Fitting a nanobody to 8-oxo-dGTP diphosphatase

How does a binder cover a surface where greasy and charged side chains lie close together? Burying hydrocarbon is usually favorable, but burying a charge strips away water that something else must replace. Our site on 8-oxo-dGTP diphosphatase, from the bacterial candidate phyla, poses this problem across strands, loops and a short stretch of helix. Every structure and every shift in binding here comes from computation, with nothing measured.

The target sequence is: MSGVINVYKAGGILIKDGKFLVTRSNGKDIFYAPGGRIEQGEDSESALVRELEEELSIRVKKEHLKPFGTFFHPGAGEEHLTIKMDVFLVEAWEGEIAPGNEIEEFLWISSSPPSNIKIGSIFGEEVLPRLKASGLIE

The binder, a nanobody, starts as: QLQLVESGGGLVQAGGSMRLSCAASGSISGDVMGWHRQAPGKQRELVAAISDEATYYDDSVKGRFTISRDNTKNTVYLQMNSLKVEDTAVYYCARYDFGFDPKAYWGQGTQVTVSS

Residues are numbered sequentially along each chain, without an antibody scheme, and CDR1, CDR2 and CDR3 are the binder's variable loops. Each trial is built on and compared with the best design so far, the current lead.

We begin with F98L in CDR3, where the phenylalanine rests against target K9 and hydrogen bonds to it through the backbone. Predicted affinity is essentially unchanged, so the starting design stays. The leucine keeps the backbone bond and touches target V7, G75 and I83, while binder L46 loses contact with target L81. Either hydrophobic side chain seems to serve.

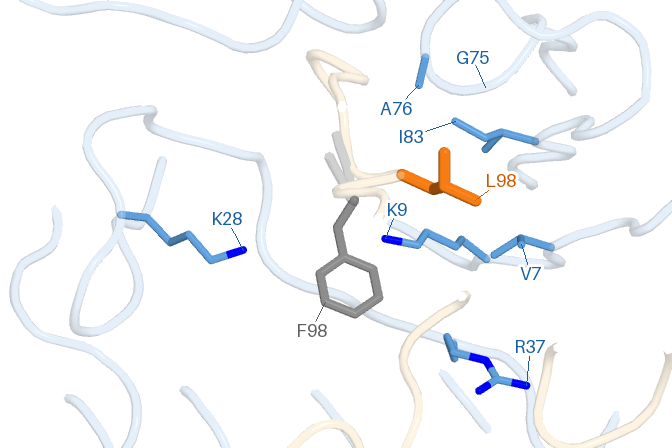
F98L, with the old side chain in gray, the new one in orange, and target residues including V7, K9, G75 and I83 in blue. Dashes in these pictures mark polar contacts in a single prediction; the text goes by what most predictions agree on, which may be fewer bonds.

Trial 2 pairs T55Q in CDR2 with Y96N in CDR3. The threonine only grazes target G3 and I5, whereas the tyrosine lies against target A76 and L81. Predicted affinity decreases, and the variant cannot be placed reliably on the target. Removing a ring from a nonpolar patch is a plausible cost, but we cannot separate the two substitutions.

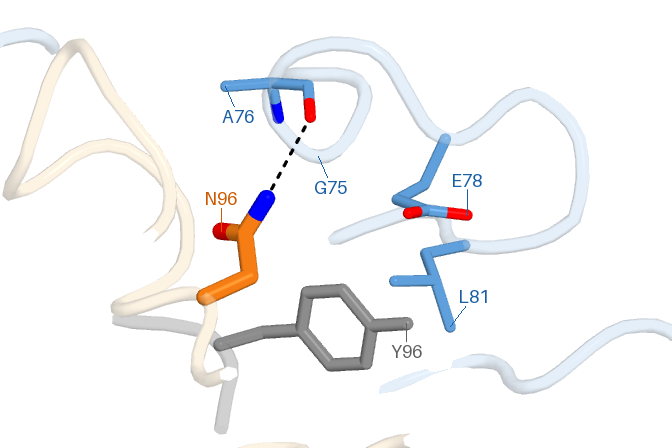
Y96N beside target G75, A76, E78 and L81.

Trial 3 combines G30I and Y96E. Binder G30, in CDR1, hydrogen bonds through its backbone to target R37, and Y96 covers target A76 and L81. The result is a decrease in predicted affinity, with no dependable model of the complex. A carboxylate would probably suit that nonpolar patch poorly, although this pair alone cannot assign the blame.

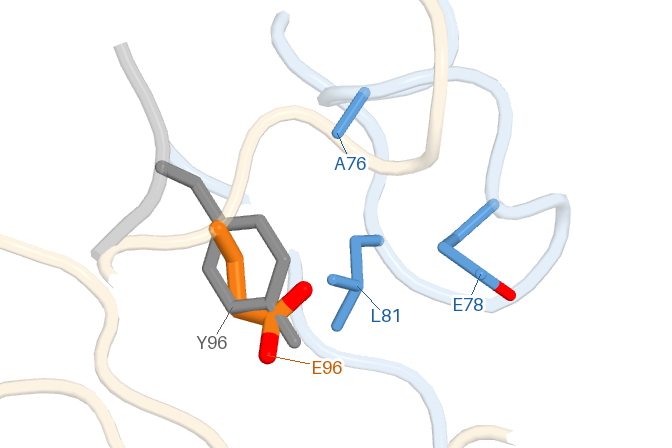
Y96E overlaid on the earlier design's pose, with target A76, E78 and L81.

In trial 4, neighbors in CDR2 change together, Y57N and D58Y. The tyrosine brushes target S2, and the aspartate has no consistent partner on the target. Predicted affinity decreases, and the binding geometry is uncertain. Such sparse original contacts do not explain the loss.

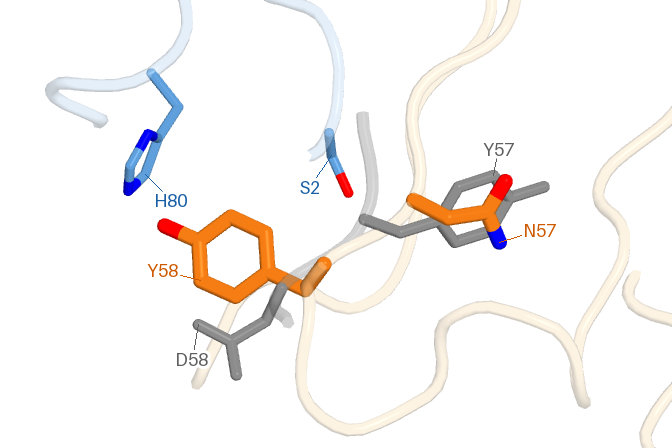
Y57N and D58Y near target S2 and H80.

Trial 5 replaces two tyrosines through Y56N and Y96K. Binder Y56, in CDR2, lies across target S2, G3, I5 and H80 and hydrogen bonds to that histidine, while Y96 meets target A76 and L81. Together the substitutions decrease predicted affinity. No trustworthy arrangement emerges, but both trade a broad ring for a polar group, and either could be costly.

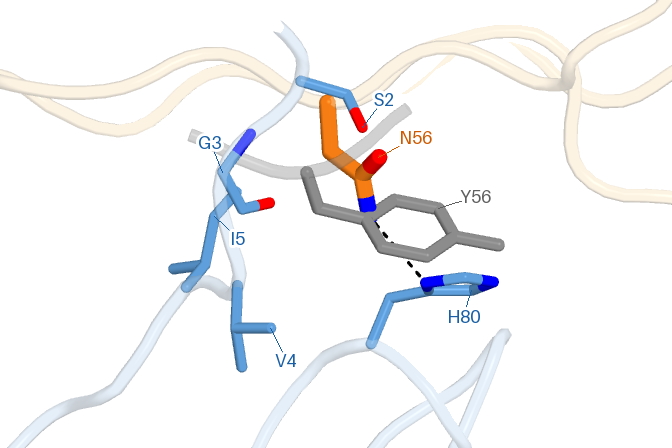
Y56N with target S2, G3, V4, I5 and H80.

Trial 6 makes Y56E alone, changing the residue that spans target H80 and the target's N-terminal stretch. Predicted affinity decreases here too, and the glutamate's contacts cannot be read with confidence. Since nothing else changes, we can infer that this spot prefers the nonpolar surface of a ring to a negative charge.

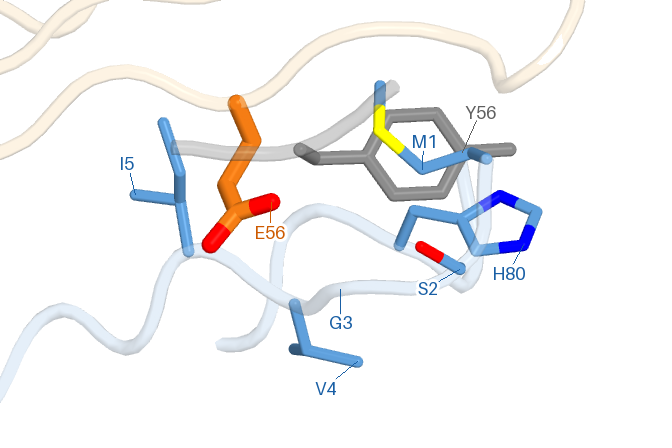
Y56E alongside target M1 through I5 and H80.

Next come T55S and D97H. Binder T55 skims target G3 and I5, and D97, in CDR3, hydrogen bonds to target Y32. We see a decrease in predicted affinity, without a clear placement for the binder. Histidine may fail to reproduce the aspartate's polar interaction, though the serine could also contribute.

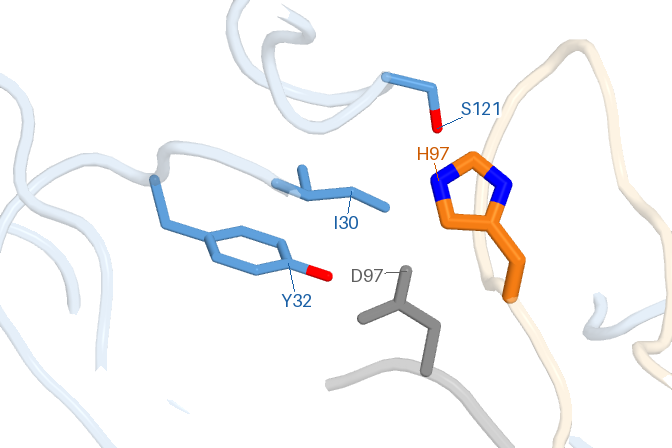
D97H near target I30, Y32 and S121.

Trial 8 takes G30I by itself, at the glycine whose backbone bonds to target R37. Predicted affinity holds about level, and the starting design remains the current lead. Isoleucine preserves the bond, which needs no particular side chain, and adds no contact. This points to Y96E as the likely source of the loss in trial 3.

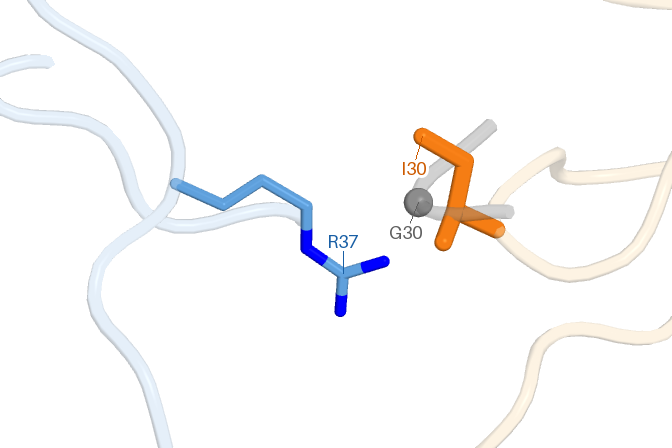
G30I next to target R37.

Trial 9 is F100E in CDR3, where the phenylalanine makes only glancing contact with target S121. Predicted affinity increases, and this variant becomes the current lead. The binder shifts its pose, bringing the glutamate against target Y32, G120 and I122, while binder D97 gives up its hydrogen bond to Y32. A carboxylate may suit this spot because a target helix begins here, and the first turn of a helix exposes backbone NH groups. With the whole pose moving, that explanation is tentative.

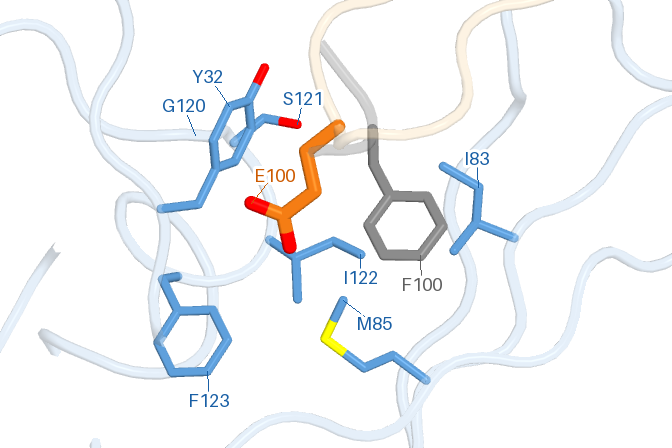
F100E among target residues including Y32, G120, S121 and I122.

On that background, trial 10 adds G99F and P102G, both in CDR3. The glycine lightly touches target K9 and Y32, and the proline just reaches target A76 and G77. The pair increases predicted affinity, and both are carried forward. The new ring settles against target K28 and Y32, while G102 remains as marginal as the proline. Added packing is an appealing explanation, but a more flexible loop could matter too.

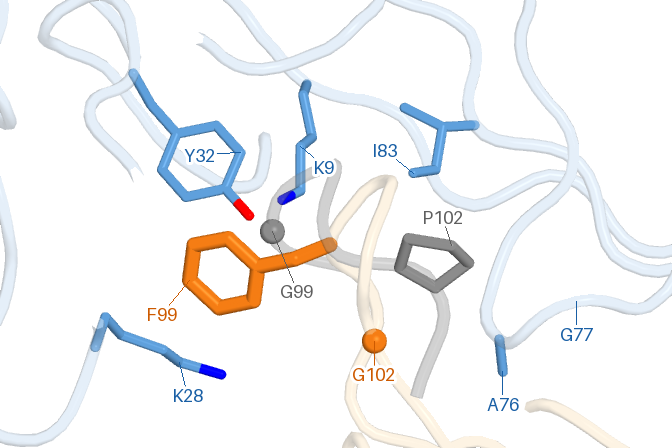
G99F and P102G with target K9, K28, Y32, A76, G77 and I83.

Trial 11 joins Y56I with F98L. In the current lead, Y56 contacts target G3, I5 and H80, and F98 contacts target V7, G75, L81 and I83, with its backbone bonded to K9. Predicted affinity increases, so we keep both. Isoleucine retains the tyrosine's partners and adds target M1, while leucine keeps V7 and the backbone bond.

Elsewhere, binder L46 trades target L81 for M1, binder S51 meets target I5, and binder E100 loses a hydrogen bond it has acquired to the backbone of target I122. Position 56 apparently can do without a ring if it stays hydrophobic. F98L makes little difference in trial 1, but the pose has since moved, so the credit stays with the pair.

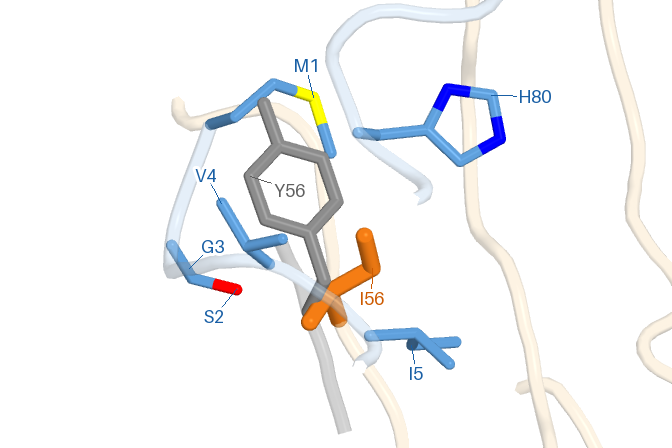
Y56I beside target M1 through I5 and H80.

Trial 12 brings S51D in CDR2 and A104W in CDR3. The serine sits against target I5, and the alanine scarcely reaches target A76. With an increase in predicted affinity, this becomes the current lead. The aspartate keeps I5 and forms a salt bridge with target R37. The tryptophan covers target A76, E78 and L81 and hydrogen bonds to E78. Binder Y96 also gains target G75 and I83, and binder D59 gains target M1. Charge pairing and greater burial may both help, in unknown shares.

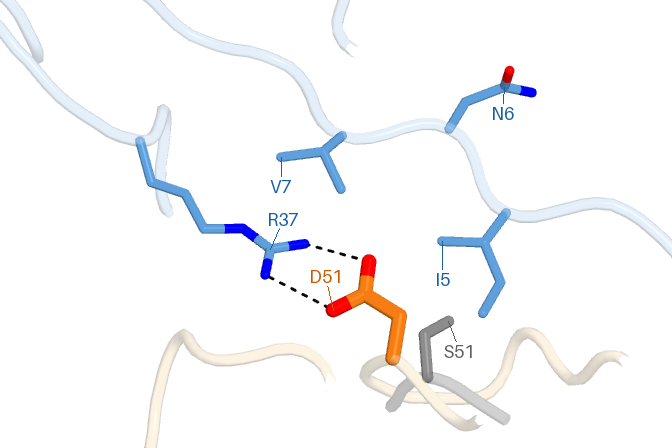
S51D with target I5, N6, V7 and R37.

Trial 13 introduces I56P and E100W. Binder I56 touches target M1, G3, V4, I5 and H80. Binder E100 lies against target Y32, H73 and I122, with hydrogen bonds from its backbone to H73 and, once again, from its side chain to the I122 backbone. Predicted affinity decreases sharply, leaving no reliable picture of the complex. Proline may distort CDR2, and tryptophan is bulky and cannot accept a hydrogen bond as glutamate does. Either could account for the loss.

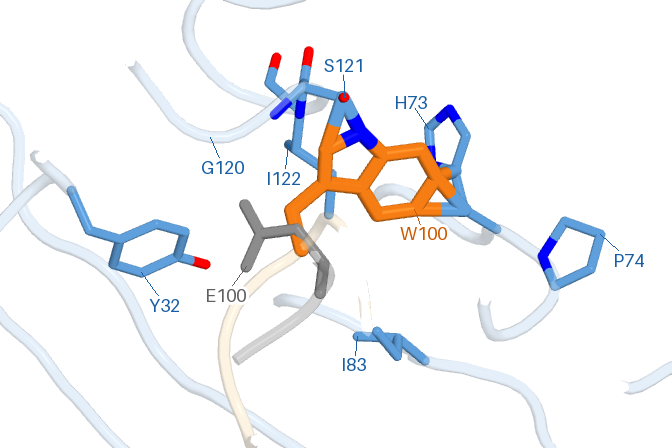
E100W amid target residues including Y32, H73, S121 and I122.

In trial 14 the substitutions are Y96L and F99S. The tyrosine now spans target G75, A76, L81 and I83, and the phenylalanine leans on target Y32. There is a large decrease in predicted affinity. Leucine reaches only L81, while serine still touches Y32 and hydrogen bonds to it. Binder D101 loses target Y32, and binder W104 loses its hold on target E78. The new hydrogen bond seems unable to repay the lost packing, though neither substitution is isolated.

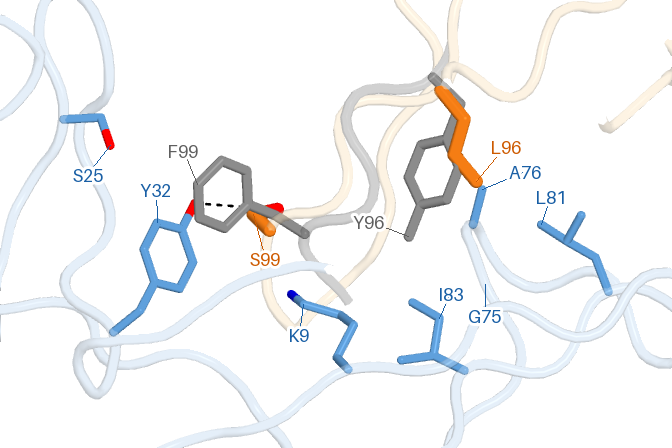
Y96L and F99S with target residues including Y32, G75, A76, L81 and I83.

Trial 15 makes Y96M alone, at the same tyrosine over target G75, A76, L81 and I83. Predicted affinity decreases steeply, and the current lead stands. Methionine keeps only G75 and L81, and binder E100 loses its contacts with target Y32 and H73. New contacts from binder I56 to target L81, and between the backbones of binder G102 and target A76, do not compensate. Hydrophobicity alone appears insufficient here, and the tyrosine's broad, rigid shape may also help position the rest of CDR3.

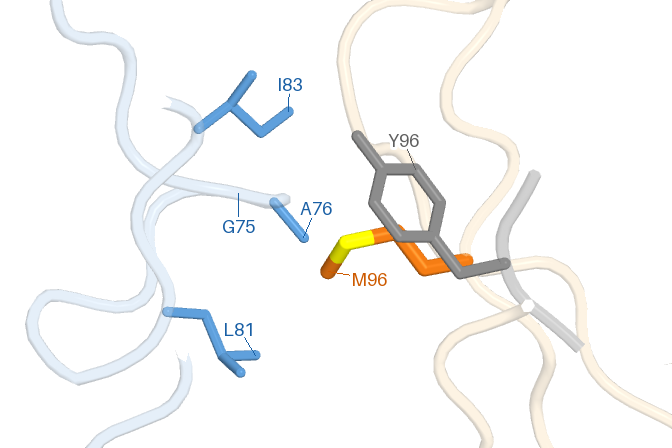
Y96M against target G75, A76, L81 and I83.

The best design overall is therefore the one from trial 12, carrying S51D, Y56I, F98L, G99F, F100E, P102G and A104W. Its predicted affinity is far higher than that of the starting design, and its interface is modelled with confidence.

Its sequence is: QLQLVESGGGLVQAGGSMRLSCAASGSISGDVMGWHRQAPGKQRELVAAIDDEATIYDDSVKGRFTISRDNTKNTVYLQMNSLKVEDTAVYYCARYDLFEDGKWYWGQGTQVTVSS

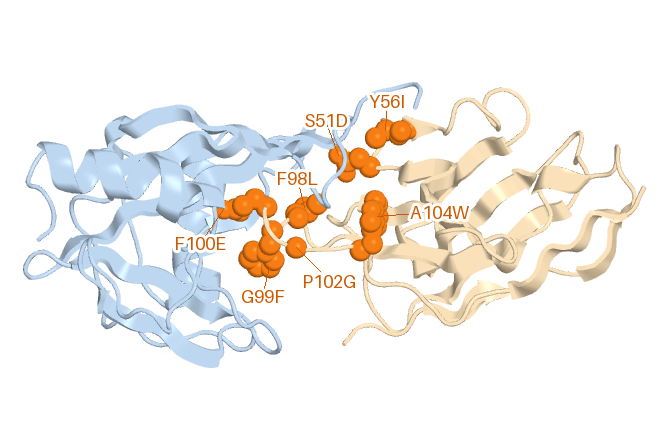
The whole final complex, with the target in pale blue, the binder in pale orange, and side chains that differ from the start as orange spheres.

So what does this target want from a binder? The predictions favor broad aromatic cover around target A76 and L81, supplied by binder Y96 and W104. The evidence is strongest for tyrosine at 96, since every variant replacing it fares worse. They also favor a hydrophobic residue at binder position 56, against the target's N-terminus and H80. Leucine or phenylalanine serves at 98, with its backbone bonded to target K9, and the best design has a ring at 99 beside target Y32.

Around that packing, the predictions favor acidic side chains with specific partners: binder E100 and D101 at the helix beginning with target S121 and I122, binder D51 at target R37, and binder D97 at target K28. Support for D51, F99, G102 and W104 comes only from paired substitutions. The changes to avoid are a negative charge at 56, a polar or aliphatic replacement at 96 and, at least in combination, proline at 56 with tryptophan at 100.